# Side-chain swaps in a nanobody against a DUF3892 protein

The target is a DUF3892 domain-containing protein from Candidatus Saccharibacteria, and the sequence used here may be just one domain of it.

Target sequence: MAVRIRAITKPEGDERYEAISHYWANDVRGILIPLERNWFIDWLDANGTYAFVSEDGDEARCDVKYNGHVRFLQTRADASRANNLLNLPRKRL

Starting nanobody (VHH): QVQLQESGGGLVQAGGSLKLSCTASGLTFSFAAMGWFRQIARKKREFVASISSYRNTTNYLDSVKGRFIISRDDAKNTLYLQMNSLKPEDTAVYYCAARRGFDPTSSPEEYDYWGQGTQVTVSS

Predicted starting complex, target first:
């Protein structure tokens, strides 16, 4: 089952996808929990599924990218700006 | 094909201890949320304990809390339930269950895979 990301943790002022350290998703009780980037990417791969952003009823899938140093999730290029990981609410650990 | 197989059930006197095991194959065990359920004749399956795939968070049925300990060994693809201070009301068939979420639930309908069960009988 695909996972909806509802918030992100990243340094303030850093607008890069690879700066996101945690993706926040609801557990089955509806509680928002932080998922560490590497663990979450490994989990998505192991389950053959993907993460997505959803705003105003539309979904935008996230791809796993590698920049030579870290793996990270990035919203697909055909997504609207409203459905971008970088537009999600920020949360501190 | 995912398979879950329980073992370690049997007959034990009240106040005794028993350790159940559940071996998993056909899934990435370390990324599965796991649970133990039990069923007494003519009743619905009852949640006993669960353990998440992320950070190994545990949860317990109130009546077993402090007596039962759920644990997992991801290297051996095995889930455990240590049952201490057993009471006759703990007599049931115990089932191992797996969920492809990162967190478990107390609702049996949310689990994707089930073992065949192992009988635990606690005599007075």

The site on the target combines a helical face (W39, D42, W43, A46, N47), strands (A25 to D27, I33 to E36) and loops (M1, V3, V28, R29). Numbering runs sequentially along each chain and follows no antibody scheme.

Nothing here is measured: the structures are computed, and every binding outcome is inferred from them. Each trial makes one swap in the parent sequence, meaning the best design so far.

## Trial 1: S53L

The binder's S53, in CDR2, grazes the target's W39 and W43. Does S53L enhance binding?

Prediction: No, it reduces binding.

The model cannot place this variant reliably. Leucine often suits aromatic neighbours, but there may be too little room for it here.

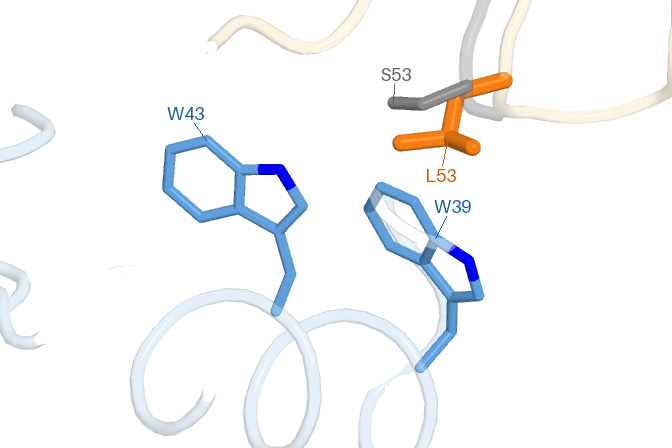
S53L beside the target's W39 and W43, with the old side chain gray, the new one orange and target residues blue. Only one of the repeated predictions is pictured each time, with dashes for its possible hydrogen bonds; some don't hold up in repeat predictions, and the text doesn't count them.

## Trial 2: D103Y

In CDR3, D103 lies against the target's D27 and V28 and hydrogen-bonds to the V28 backbone. How does binding shift, if at all, with D103Y?

Prediction: It shifts downward.

No dependable binding mode emerges. Tyrosine removes a negative charge close to the like-charged D27, but aspartate's compact shape and hydrogen bond probably outweigh that relief.

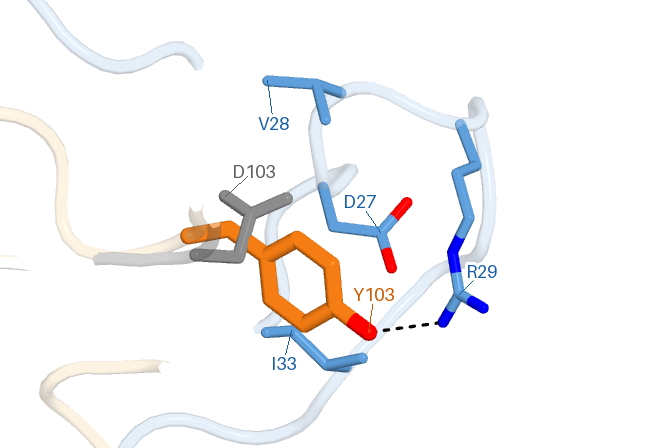
D103Y with the target's D27, V28, R29 and I33.

## Trial 3: P104E

P104, also in CDR3, only brushes the target's V28. Does P104E push affinity up or down?

Prediction: Up, by a wide margin.

E104 forms a salt bridge with the target's R29, and the binder's S53 settles against W39. The charge pair is the likely cause, though losing proline may also free the loop. P104E joins the parent sequence.

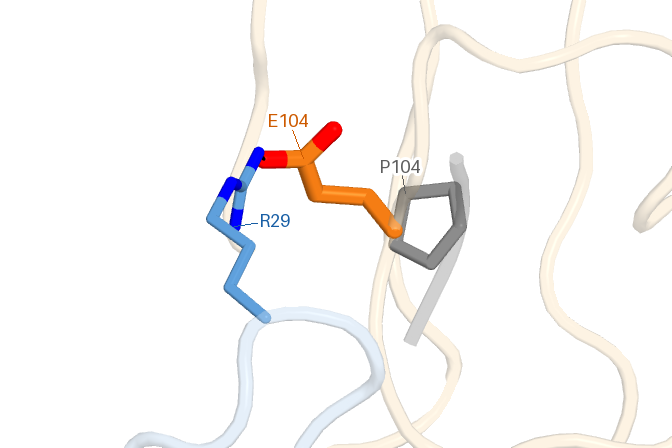
P104E with the target's R29.

## Trial 4: G101N

G101 in CDR3 makes slight contact with the target's W43. Suppose we need a binder at least as good as the parent sequence. Does G101N clear that bar?

Prediction: No, it falls far short.

Its placement becomes uncertain. Glycine fits tight spaces and allows unusual backbone angles, and either property could be needed here.

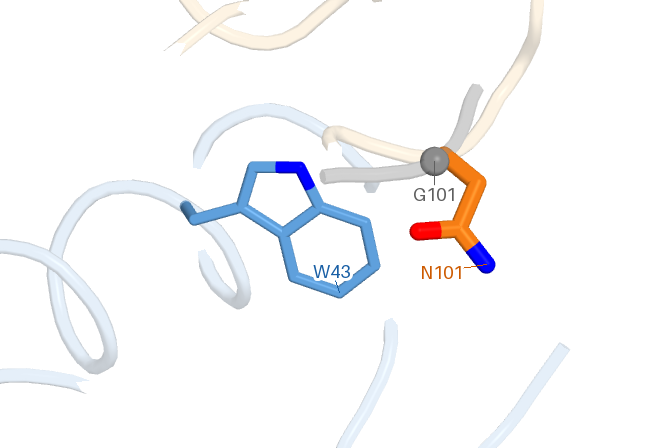
G101N laid onto the earlier design's pose, with the target's W43.

## Trial 5: E104Y

The binder's E104 pairs with the target's R29. True or false: E104Y strengthens binding.

Prediction: False; binding gets weaker.

The salt bridge disappears, and Y104 merely skims V28, as proline did. This suggests that glutamate contributes through its charge, beyond simply replacing proline.

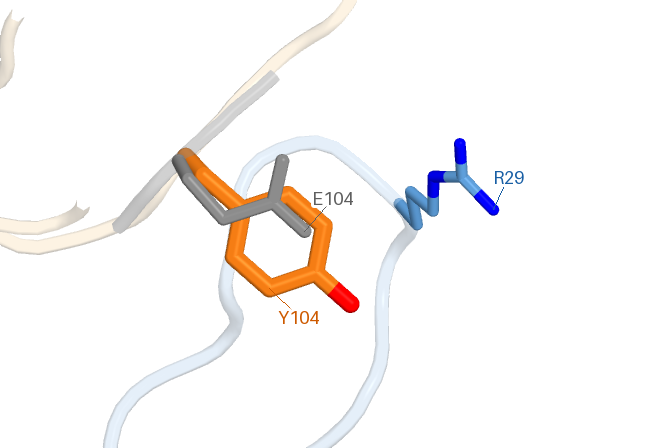
E104Y with the target's R29.

## Trial 6: Y54F

Y54 in CDR2 rests against the target's P34, L35 and W39 and hydrogen-bonds to the backbone of P34 and E36. What affinity change is expected for Y54F?

Prediction: A large decrease.

The model finds no convincing complex. Phenylalanine lacks only the hydroxyl, which points to those hydrogen bonds as an anchor.

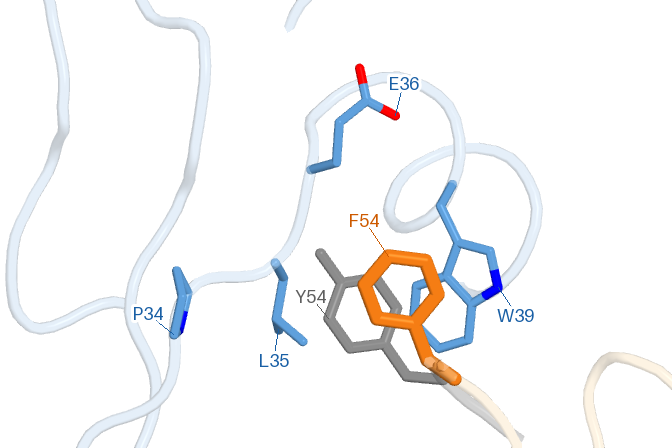
Y54F with the target's P34, L35, E36 and W39.

## Trial 7: Y54W

The same tyrosine lies between the target's W39 and the P34 to E36 strand. Does Y54W enhance binding?

Prediction: No, it reduces binding sharply.

The variant has no trustworthy placement. Tryptophan can donate a hydrogen bond, but its wider ring probably cannot present that donor where tyrosine holds its hydroxyl.

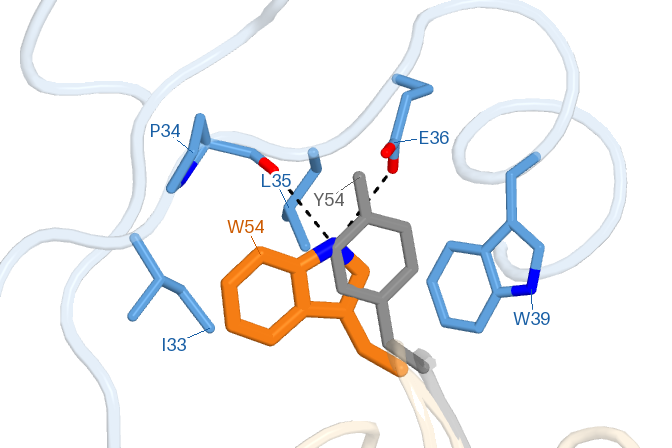
Y54W with the target's I33, P34, L35, E36 and W39.

## Trial 8: T28I

The binder's T28, in CDR1, leans on the target's A46. Which way, if any, does T28I shift binding?

Prediction: Downward.

I28 still leans on A46, so the contacts do not explain the loss. A greasier side chain finds no new partner here.

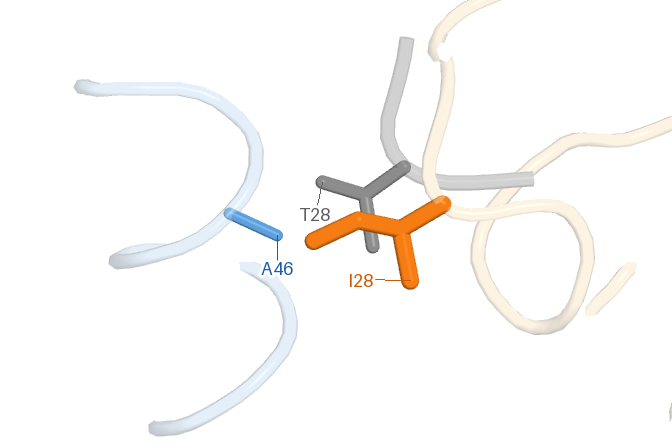
T28I with the target's A46.

## Trial 9: G101H

We return to the binder's G101, at the edge of the target's W43. Would you expect G101H to move affinity up or down?

Prediction: Down, steeply.

The model is unsure how this variant sits. Histidine could in principle stack with tryptophan, but like asparagine it may crowd or reshape the loop.

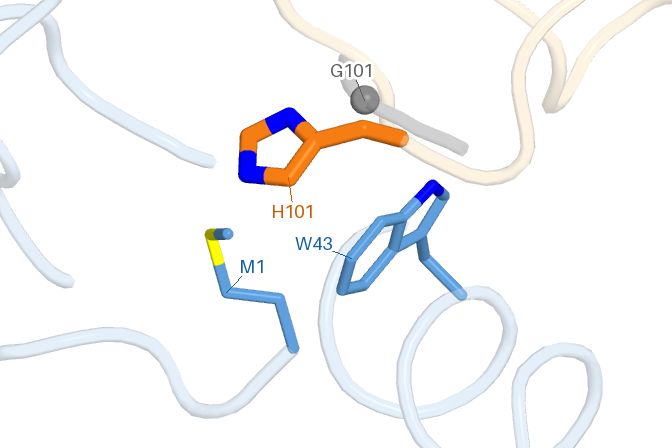
G101H with the target's M1 and W43.

## Trial 10: Y54S

The binder's Y54 offers the target both a ring against W39 and hydrogen bonds to the strand backbone. Is Y54S at least as good as the parent sequence?

Prediction: No, it falls well short.

No reliable arrangement is found. Serine keeps a hydroxyl, but presumably cannot reach the strand or fill the ring's space.

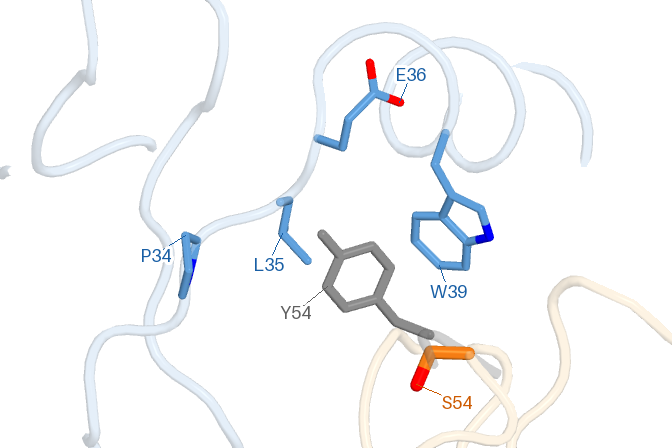
Y54S laid onto the earlier design's pose, with the target's P34, L35, E36 and W39.

## Trial 11: G101I

Isoleucine would put a branched, nonpolar group where the binder's G101 grazes the target's W43. True or false: G101I strengthens binding.

Prediction: False; binding gets much weaker.

The docking is again doubtful. Polar, aromatic and aliphatic replacements all fare poorly, suggesting that the trouble is having a side chain at all.

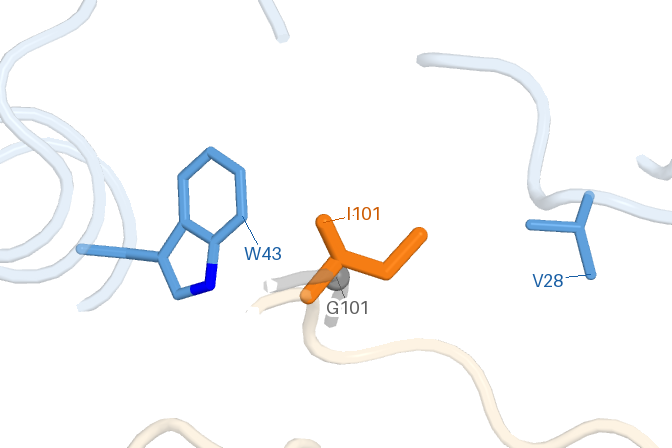
G101I with the target's V28 and W43.

## Trial 12: R99G

R99 in CDR3 has only glancing contact with the target's V28. What change in affinity should R99G bring?

Prediction: A large decrease.

The model loses any clear binding mode. So faint a contact hardly explains this; arginine may support the shape of CDR3, which glycine would loosen.

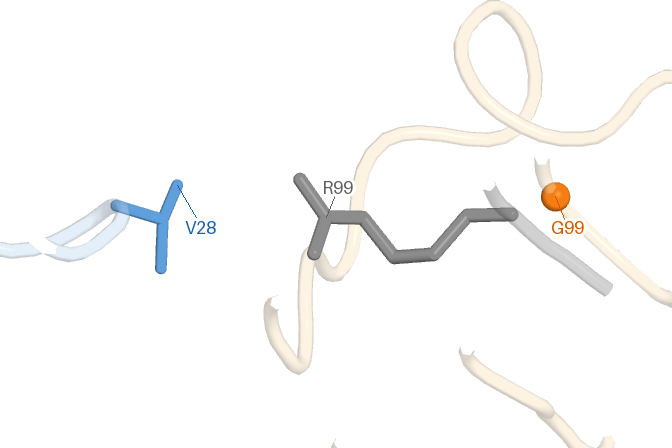
R99G with the target's V28.

## Trial 13: F102L

F102 in CDR3 nestles among the target's V3, I33, L35, W39 and W43. Does F102L enhance binding?

Prediction: No, it greatly reduces binding.

The complex can no longer be modelled with assurance. Leucine is hydrophobic too, but probably lacks the reach and flat aromatic face to fill this pocket.

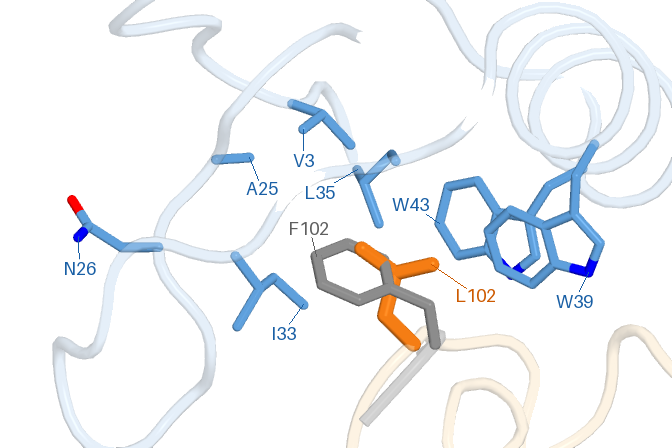
F102L with the target's V3, A25, N26, I33, L35, W39 and W43.

## Trial 14: T105R

T105 in CDR3 lightly touches the target's V28. Can you tell how binding shifts with T105R?

Prediction: It shifts far downward.

The binder's position becomes unclear. A long, positive side chain might crowd V28 or disturb the neighbouring E104–R29 pair, though the contacts cannot settle this.

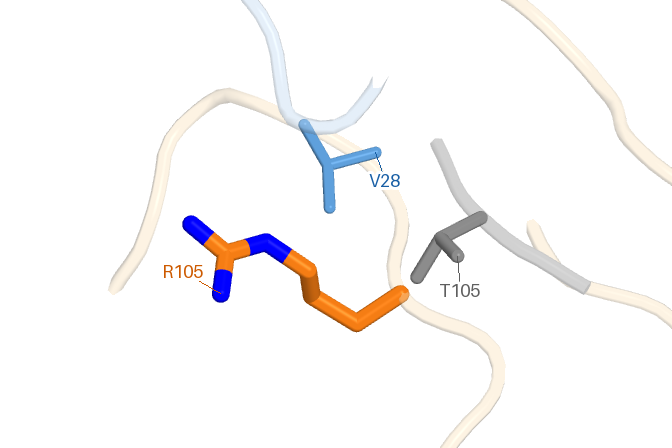
T105R with the target's V28.

## Trial 15: S53I

In the parent sequence, S53 now rests on the target's W39. Does S53I push affinity up or down?

Prediction: Down, and by a lot.

As with leucine, no credible fit appears. Both results suggest that this spot beside the binder's Y54 has little room for hydrophobic bulk.

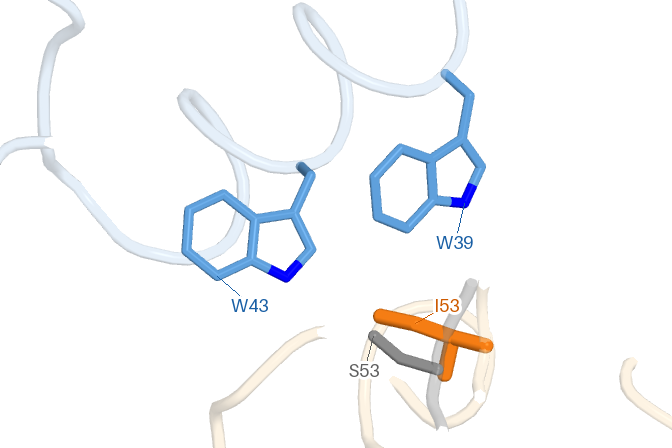
S53I with the target's W39 and W43.

## Trial 16: R100D

R100 in CDR3 brushes the target's W43 and N47. Does R100D match or beat the parent sequence?

Prediction: No, it falls far short.

The model cannot settle on a placement. The swap shortens the side chain and reverses its charge in a loop already carrying D103 and E104. Either change could matter, and the light contacts do not say which.

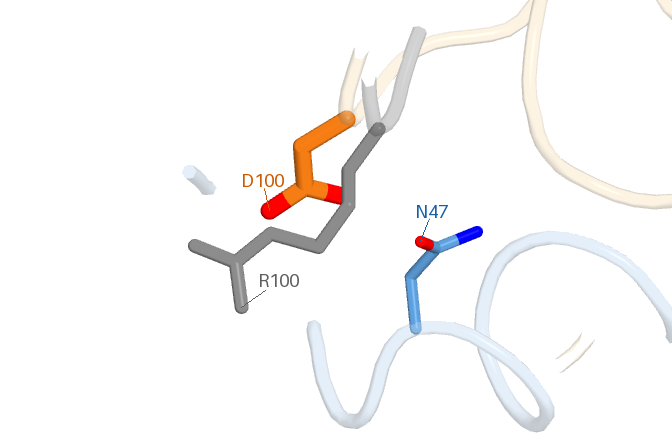
R100D laid onto the earlier design's pose, with the target's N47.

## Trial 17: F31Y

F31 in CDR1 covers the target's W39, D42, W43 and A46, and its backbone hydrogen-bonds to W43. True or false: F31Y strengthens binding.

Prediction: True, binding improves.

Y31 keeps those contacts, and its backbone gains a hydrogen bond to N47. Since that bond comes from the main chain, the added hydroxyl may help indirectly, by adjusting how the loop sits on the helix. F31Y is carried forward.

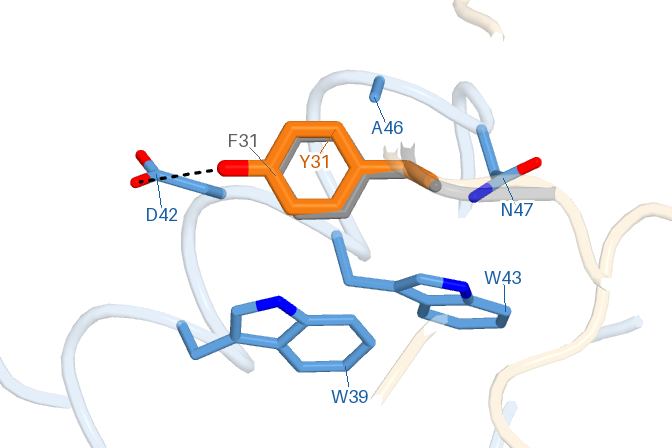
F31Y with the target's W39, D42, W43, A46 and N47.

## Trial 18: Y54V

The binder's Y54 now lies along the target's P34, L35, E36 and W39, with its hydrogen bonds intact. What is the expected affinity change for Y54V?

Prediction: A large decrease.

No stable answer emerges for where the variant binds. Valine offers neither ring nor hydroxyl, and the swaps at this position together imply that both are needed, in tyrosine's geometry.

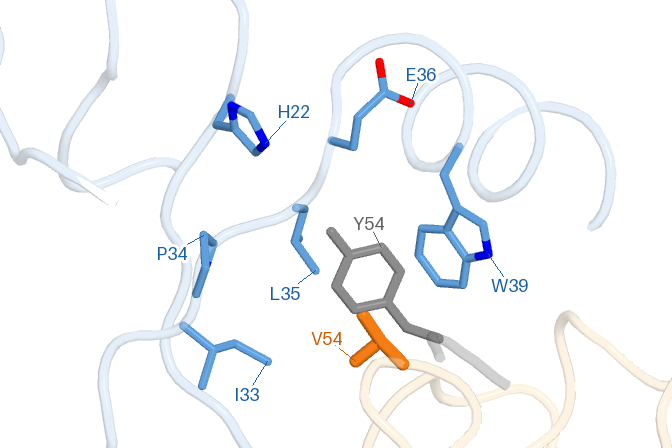
Y54V with the target's H22, I33, P34, L35, E36 and W39.

## Trial 19: F102Y

The binder's F102 occupies the pocket lined by the target's V3, I33, L35, W39 and W43. Does F102Y enhance binding?

Prediction: Yes, it enhances binding.

Y102 retains the ring's contacts and adds a hydrogen bond to the backbone of the target's N26. Burying a hydroxyl is usually costly, but here it has a partner, which likely explains the gain. F102Y is kept.

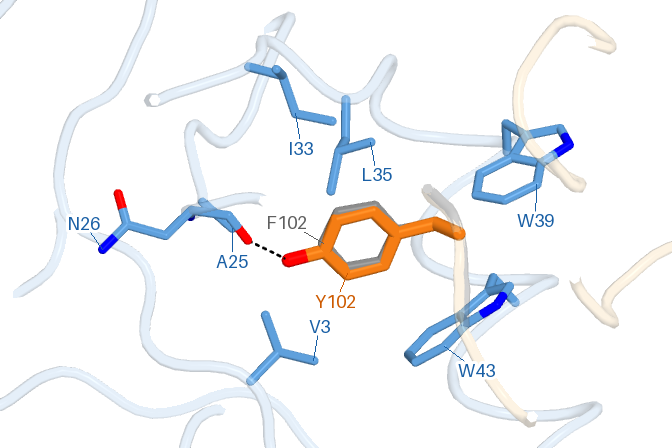
F102Y with the target's V3, A25, N26, I33, L35, W39 and W43.

## What this target wants from a binder

The best design carries F31Y/F102Y/P104E. It is predicted to bind far better than the starting nanobody, with a confidently modelled interface.

Final sequence: QVQLQESGGGLVQAGGSLKLSCTASGLTFSYAAMGWFRQIARKKREFVASISSYRNTTNYLDSVKGRFIISRDDAKNTLYLQMNSLKPEDTAVYYCAARRGYDETSSPEEYDYWGQGTQVTVSS

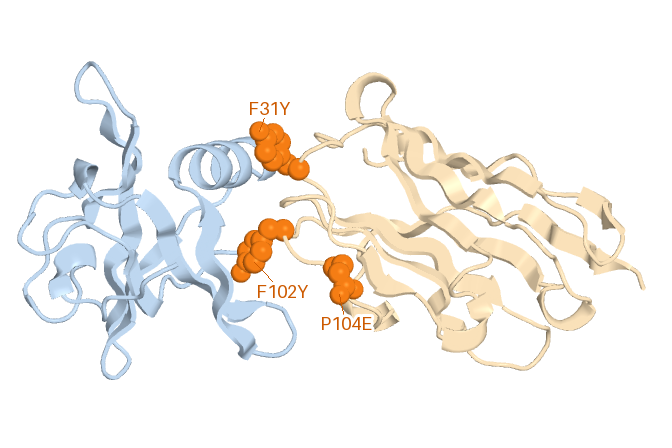
The whole final complex, with the target pale blue, the binder pale orange and the side chains that differ from the start as orange spheres.

The predictions favor a tyrosine from each CDR, gathered around the target's W39. Binder position 31 covers the helix, position 54 bonds to the backbone of P34 and E36, and position 102 fills the hydrophobic pocket while reaching the backbone of N26. At the target's loop, they favor glutamate at binder position 104 to pair with R29, and aspartate over tyrosine at 103 despite the nearby D27.

They also favor keeping the binder's G101 and a small S53, along with T28, R99, R100 and T105, although each of those last residues is tested against only one alternative. The changes to avoid are added bulk at 53 or 101, any departure from tyrosine at 54, and loss of the ring at 102 or the negative charge at 104. In these models, a residue that makes little contact with the target is often still costly to replace.